A binder for this thioredoxin-dependent peroxiredoxin from Bacteroidota faces a chemically mixed site. Greasy loop side chains, which are best kept from water, lie close to charged residues and backbone groups, which need polar partners if that water is displaced. The starting design is a helical minibinder of 66 residues.

Target sequence: MKKMEVGSKVPTFELNDQNGQQFKLETVLGKKNLVIYFYPKDDSPGCTKEACSFRDQFEVFADADAMIIGISAQSVESHLEFAKKHRLNYTLLSDTGNKVRNLFGVPSSLFGLIPGRVTYVVNKEGKIAYLFNSQIQAQKHVDEALRIIQELR

Starting binder: SLREFAMAIAAKVWELQAEDPVQVAIRELVRVARRYVSDEDFLRRLANADTVEEFLDLVEEYIRNN

Predicted structure:
Amino acid sequence: MKKMEVGSKVPTFELNDQNGQQFKLETVLGKKNLVIYFYPKDDSPGCTKEACSFRDQFEVFADADAMIIGISAQSVESHLEFAKKHRLNYTLLSDTGNKVRNLFGVPSSLFGLIPGRVTYVVNKEGKIAYLFNSQIQAQKHVDEALRIIQELR
Amino acid sequence: SLREFAMAIAAKVWELQAEDPVQVAIRELVRVARRYVSDEDFLRRLANADTVEEFLDLVEEYIRNN
């Protein structure tokens, strides 16, 4: 299984967003800064805190020419409900079957019972500038992404 | 059973608060582990984990070896 590290070139992929629209990473990869965060599932307390904190900081990311992309294995419908419930104003991608999670080599714990929580900051060269892996510390995922994205411009 | 141990730890991870200090989370997870495991050397290793990820790696290793 391939692991992403700082300097890795991010692979492209296609997934459906919460509105049922096809999202192709290649349309933004290498053109914008990206914050791609993998979270275990919709509506858990930790995932809700993480998603809402990214929402609360949306304008700071936008000012740094960065797009926020959240990815989990739940359905398009689940993502739409999650986004509506918490007024999430960025892209949530449905990775049923964990194909994109596996493409990035996102770790899991306890034999797959706990999908990993990892945030990748991708620069305008399409390369990983930073990554943060923690099952808890949902706020730190956002804080670290902010710190790095403000350095990238 | 070891399956019940894994499931109980996973359930507790889902309950942990995102803002909680790591040391608090580890203490809570050890409390759960004590309900399923009596190996005091292993429990001490769990209590000394510095991250939840390290804790989970130790649990996984234990289950693989038992």

Every structure and every effect on binding here comes from computation, not experiment. Each round makes one or more swaps in the best design so far, called the incumbent.

Problem 1. The binder's Glu60, in helix 4, hydrogen-bonds to the backbone of target Leu110 and rests against target Phe111. Is complex formation favoured or disfavoured by E60K?

Solution. Disfavoured, in the prediction, so Glu60 stays. Lysine still meets Phe111 but drops the hydrogen bond. The swap also reverses the charge, which may matter more than the missing bond.

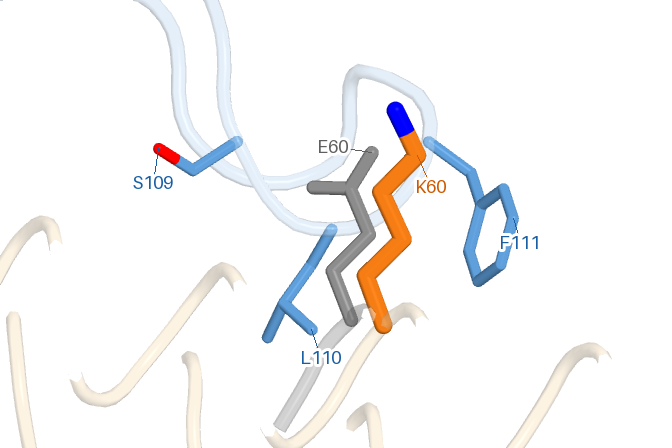
E60K beside target Ser109, Leu110 and Phe111, with the old side chain in gray, the new one in orange and target residues in blue. These views use one predicted model apiece and draw its polar contacts as dashes; the description keeps to bonds found in a majority of the models.

Problem 2. One turn along, binder Arg64 also leans on target Phe111. Does R64A make the binder bind better?

Solution. No, predicted binding stays about the same, and the incumbent stands. Alanine hardly reaches the ring, which suggests that the arginine's contact adds little.

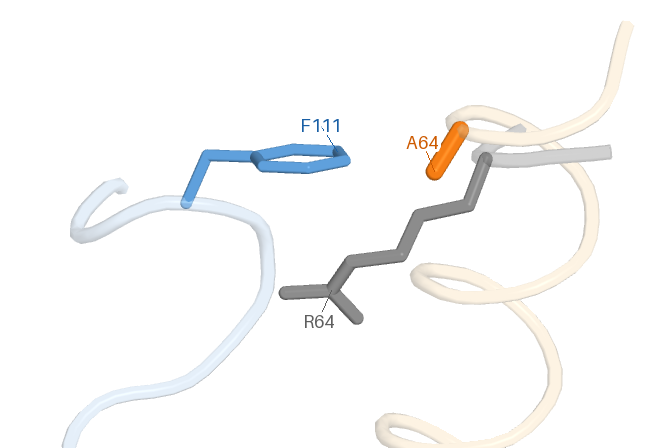
R64A beside target Phe111.

Problem 3. Binder Leu56, in helix 4, sits against target Ser109, Leu110 and Ile114. Is L56M harmful or helpful to the complex?

Solution. Neither; it is computed to be roughly neutral and is not kept. Methionine holds Ser109 and Leu110 but leaves Ile114, while binder Glu60 gains contacts with the same loop. A flexible hydrophobic chain seems an adequate substitute.

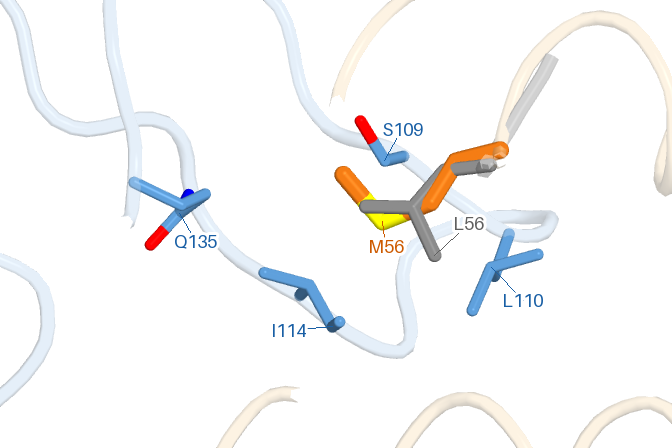
L56M with target Ser109, Leu110, Ile114 and Gln135.

Problem 4. L56F offers an aromatic ring to the target residues that binder Leu56 touches. Does this favour or disfavour complex formation?

Solution. Neither; modelled formation is essentially unaffected, so leucine remains. Phenylalanine keeps the same partners, with gains and losses elsewhere. The position apparently accepts hydrophobic side chains of several shapes.

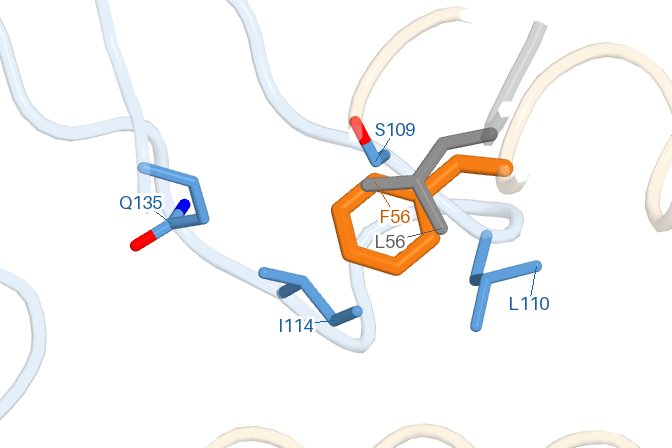
L56F with target Ser109, Leu110, Ile114 and Gln135.

Problem 5. Binder Asp20, in the loop after helix 1, only grazes target Ile136. Does D20E improve binding?

Solution. Yes, predicted binding goes up, and this design becomes the incumbent. Glu20 lies against target Gln137 and Gln139, bonds to Gln137 through its own backbone, and hydrogen-bonds to the backbone of target Ala138, Gln139 and Lys140. Binder Gln17 also gains a backbone bond with Ala138. A target helix begins at Ala138, and a helix's first turn has free NH groups that welcome negative charge. The extra methylene probably lets the carboxylate reach them.

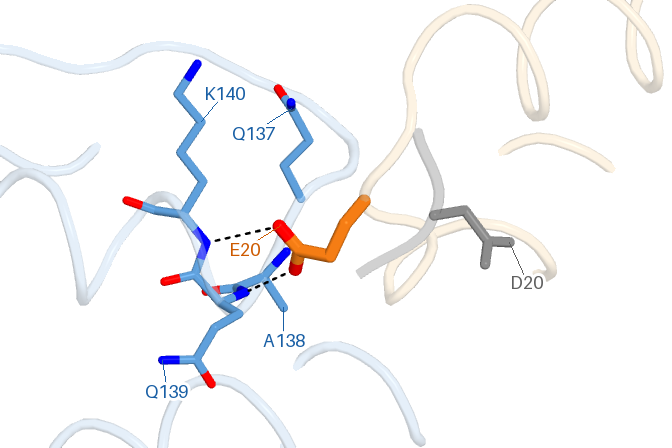
D20E with target Gln137, Ala138, Gln139 and Lys140, the old binder laid onto the new pose.

Problem 6. Binder Ala10 touches target Leu113 and Ile114, and binder Leu56 meets the same loop. Binder Gln17 hydrogen-bonds to target Ser44 and Arg117 and pairs its backbone with target Gln137 and Ala138. Are A10E, Q17M and L56E together harmful or helpful?

Solution. Very harmful, by prediction, and all are discarded. The binder cannot be placed reliably, so there are no new contacts to read. Carboxylates facing a greasy loop and the loss of glutamine's amide are both plausible causes, but no swap can be singled out.

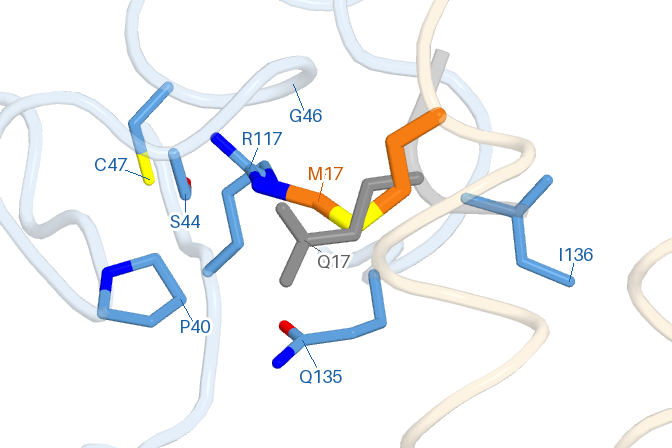
Q17M with target residues including Ser44, Gly46, Cys47 and Arg117.

Problem 7. Binder Val22, in helix 2, brushes target Ile136 and Gln137. Is complex formation favoured or disfavoured by V22P?

Solution. The model has it disfavoured, so valine stays. Proline touches those residues just as lightly, but binder Gln17 loses its bonds to target Ser44 and Arg117. Proline's constrained backbone may shift the neighbouring loop and the end of helix 1.

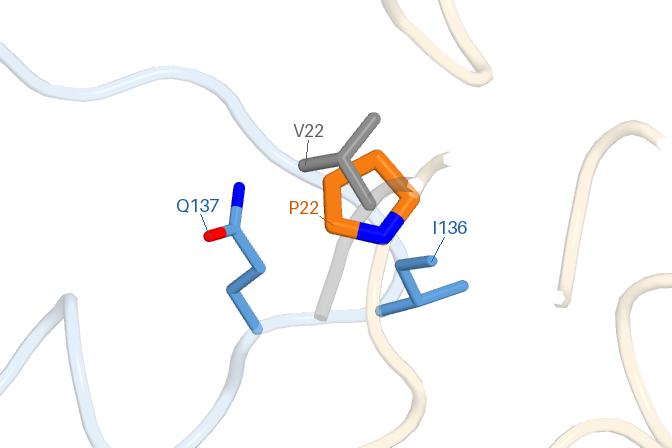
V22P beside target Ile136 and Gln137.

Problem 8. At the end of helix 1, binder Gln17 links target Ser44 and Arg117 with target Gln137 and Ala138. Does Q17K make the binder bind better?

Solution. No, it is predicted to bind worse and is dropped. Lysine finds no lasting partner on the target. It cannot accept a hydrogen bond as an amide can, and its charge may be unwelcome near Arg117.

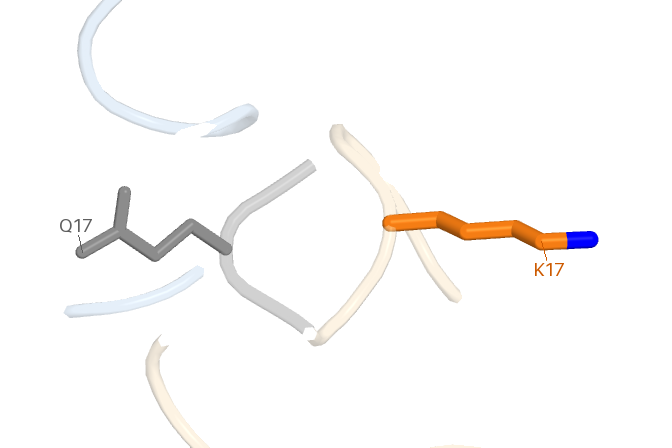
Q17K, with the old binder laid onto the new pose.

Problem 9. Q17H puts a polar ring in place of the binder amide that reaches target Ser44 and Arg117. Is it harmful or helpful to the complex?

Solution. Harmful, as computed, so glutamine remains. Histidine makes no stable target contact, and the backbones of binder Glu19 and Glu20 lose their bonds to target Gln137. Polarity alone seems insufficient; glutamine's reach and geometry probably count too.

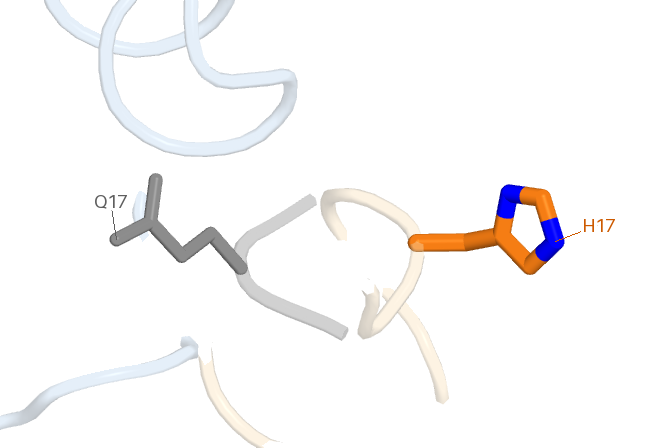
Q17H, with the old binder laid onto the new pose.

Problem 10. Binder Val13 rests on target Ile114 and Gln135, binder Ala18 skims target Gly46 and Ala138, and binder Glu60 engages target Leu110 and Phe111. Do V13L, A18D and E60P together favour or disfavour complex formation?

Solution. They strongly disfavour it in the prediction, and none is kept. Leu13 retains valine's partners, and Asp18 gains contacts, including a salt bridge with target Lys49. However, Pro60 lacks the bond to Leu110, and binder Trp14 and Gln17 both leave target Ser44. Proline within helix 4 is a reasonable suspect, though its effect is not isolated. A new salt bridge does not guarantee a better design.

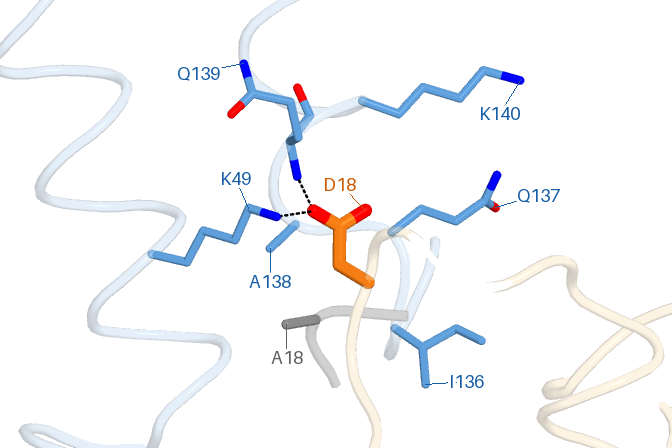
A18D with target Lys49 and the stretch from Ile136 to Lys140.

Problem 11. Binder Glu20 bonds to target Gln137 and the backbone of target Ala138 through Lys140. Does E20R improve binding?

Solution. No, modelled binding falls, and glutamate stays. Arginine merely brushes target Ile136, and binder Gln17 loses its backbone pairing. A positive side chain is probably a poor match for the NH groups at the start of a helix.

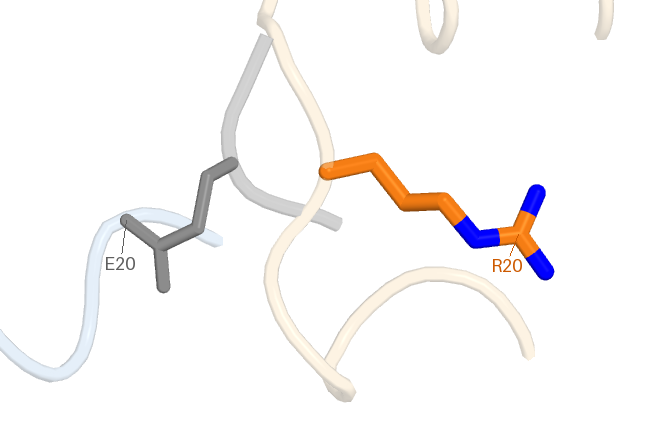
E20R, with the old binder laid onto the new pose.

Problem 12. Binder Ala6, in helix 1, makes only glancing contact with target Leu110 and Leu113. Is A6L harmful or helpful to the complex?

Solution. Very harmful, according to the prediction, so alanine remains. No dependable bound arrangement emerges, leaving no contacts to explain the result. Leucine may crowd the target loop or the binder's own helices: light contact need not mean spare room.

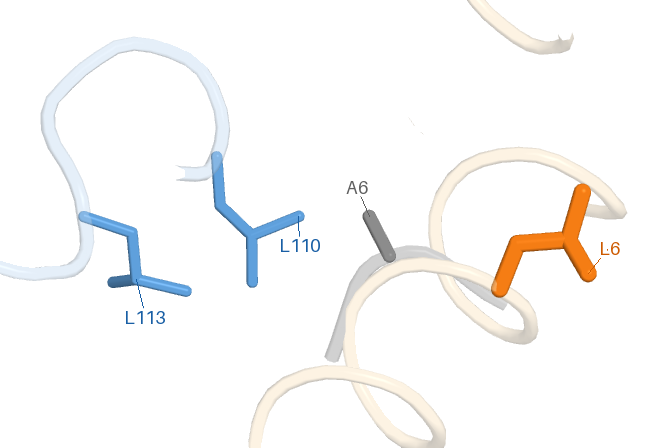
A6L beside target Leu110 and Leu113.

Problem 13. Binder Glu60 bonds to the backbone of target Leu110 and touches target Phe111. Is complex formation favoured or disfavoured by E60Q, which keeps the shape and removes the charge?

Solution. Disfavoured, as modelled, and the incumbent stands. Glutamine touches both residues and bonds to both backbones, so local contacts do not explain the decline. Farther away, helix 1 loses contacts with target Leu113 and Ser44. Since lysine also fares worse here, the negative charge itself may matter.

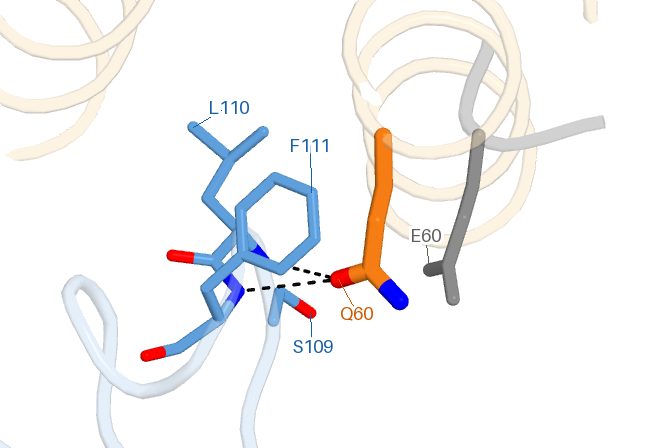
E60Q with target Ser109, Leu110 and Phe111.

Problem 14. Binder Ala10 meets target Leu113 and Ile114, binder Trp14 covers target Pro40, Lys41 and Ser44, and binder Glu19 pairs its backbone with target Gln137. Do A10V, W14Y and E19Q together make the binder bind better?

Solution. Yes, predicted binding rises, and all three enter the incumbent. Val10 and Gln19 keep the earlier partners, and Tyr14 keeps Pro40 and Lys41. Binder Glu60 gains contacts with target Leu110 and Phe111, while binder Glu20 gives up part of its hold on the target helix. Valine may fill the greasy patch more fully, but the credit belongs to the set.

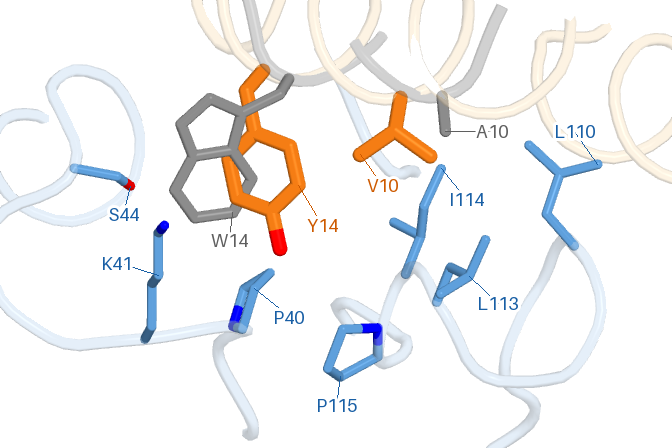
W14Y and A10V with target residues including Pro40, Lys41, Ser44, Leu113 and Ile114.

Problem 15. In the binder's loop, Ala18 lies just within reach of target Lys49, Gln137 and Ala138. Is A18V harmful or helpful?

Solution. Harmful in the model, so alanine stays. Valine presses against target Gly46, Lys49, Ile136 and Ala138, but neighbouring binder Gln17 loses its bonds to target Ser44, Gln137 and Ala138. The added bulk seems to displace interactions worth more than it supplies.

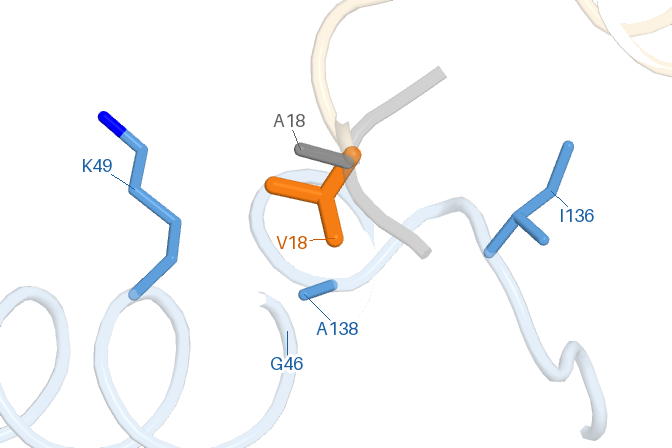
A18V with target Gly46, Lys49, Ile136 and Ala138.

Problem 16. In the current incumbent, Glu20 bonds through its backbone to target Gln137. Is complex formation favoured or disfavoured by E20Q?

Solution. Disfavoured, by computation, and the swap is dropped. Glutamine simply rests on Gln137, and binder Gln17 and Gln19 lose their backbone pairing with the target. Taken with aspartate and arginine, this suggests that the position needs both length and negative charge.

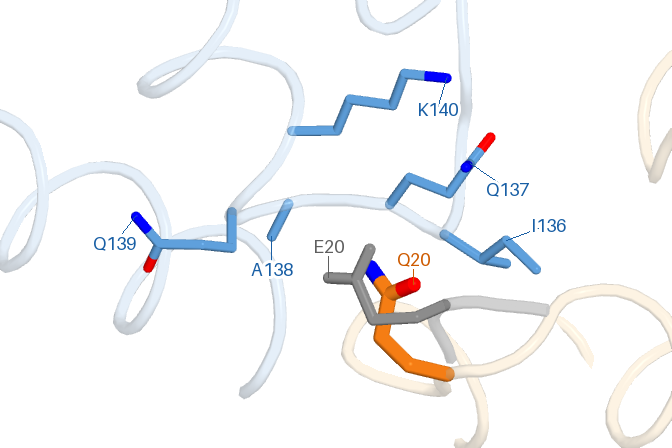
E20Q with target Ile136, Gln137, Ala138, Gln139 and Lys140.

Problem 17. Binder Pro21 sits in the loop, with no consistent target contact. Does P21D improve binding?

Solution. Yes, binding is predicted to go up, and the swap is carried forward. Asp21 has no regular target partner either, but binder Glu20 again lies against target Gln139 and bonds to the backbone of target Ala138 and Lys140. Replacing proline may let the loop position that glutamate better.

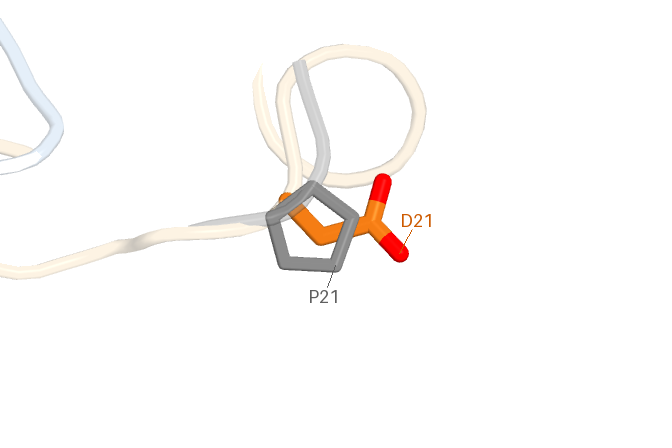
P21D in the binder's loop.

Problem 18. Binder Gln17 now bonds to target Ser44, Gly46, Gln137 and Ala138. Binder Leu56 touches target Ser109, Leu110 and Ile114, and binder Arg64 touches target Phe111. Are Q17L, L56R and R64V together harmful or helpful?

Solution. Very harmful, as predicted, so the incumbent stands. The model finds no trustworthy placement. Losing the amide at 17 and putting charge at 56 are likelier causes than the swap at 64, where alanine is tolerated, but this round cannot separate them.

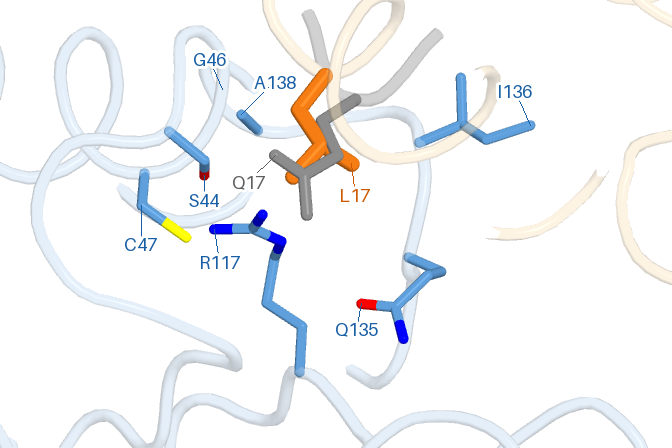
Q17L with target residues including Ser44, Gly46, Arg117 and Ala138.

The best design overall comes from round 17 and carries A10V, W14Y, E19Q, D20E and P21D. It is predicted to bind far better than the start, with a confidently modelled interface.

Final binder: SLREFAMAIVAKVYELQAQEDVQVAIRELVRVARRYVSDEDFLRRLANADTVEEFLDLVEEYIRNN

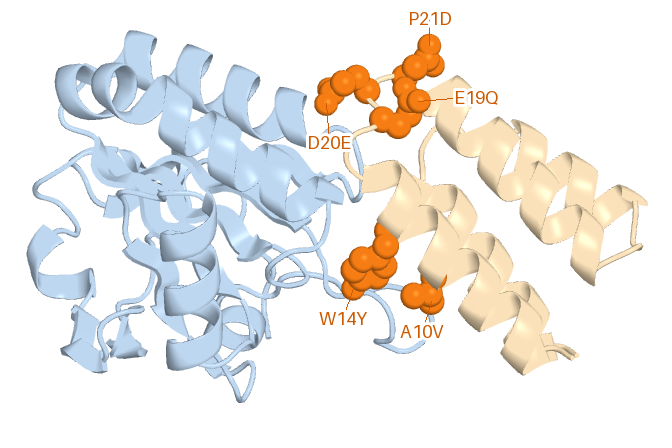
The whole final complex, with the target in pale blue, the binder in pale orange and the side chains that differ from the start as orange spheres.

The predictions favour a binder that covers the target's loop from Leu110 to Ile114 with hydrophobic side chains, here Ile9, Val10, Val13, Leu56, Val59 and Ile63. Binder position 56 takes leucine, methionine or phenylalanine about equally well. Position 60 prefers glutamate to glutamine or lysine, while Arg64 appears dispensable. Around this patch, binder Tyr14 meets target Pro40 and Lys41, and the untested binder residues Val52 and Glu53 meet target Ser134 through Ile136.

On the polar side, the predictions favour precise hydrogen bonding. Binder position 17 does best with glutamine, linking target Ser44 and Gly46 to target Gln137 and Ala138. Binder position 20 does best with glutamate, which appears to cap the target helix, and aspartate serves better than proline beside it at 21.

The changes to avoid in the binder are added bulk at 6 or 18, proline at 22, and replacement of Gln17, Glu20 or Glu60. Charge at 10 or 56 and proline at 60 are also suspect, though they appear only in combined swaps. Above all, the predictions favour keeping the hydrogen bonds of binder residues 17 to 20 over adding contacts at their expense.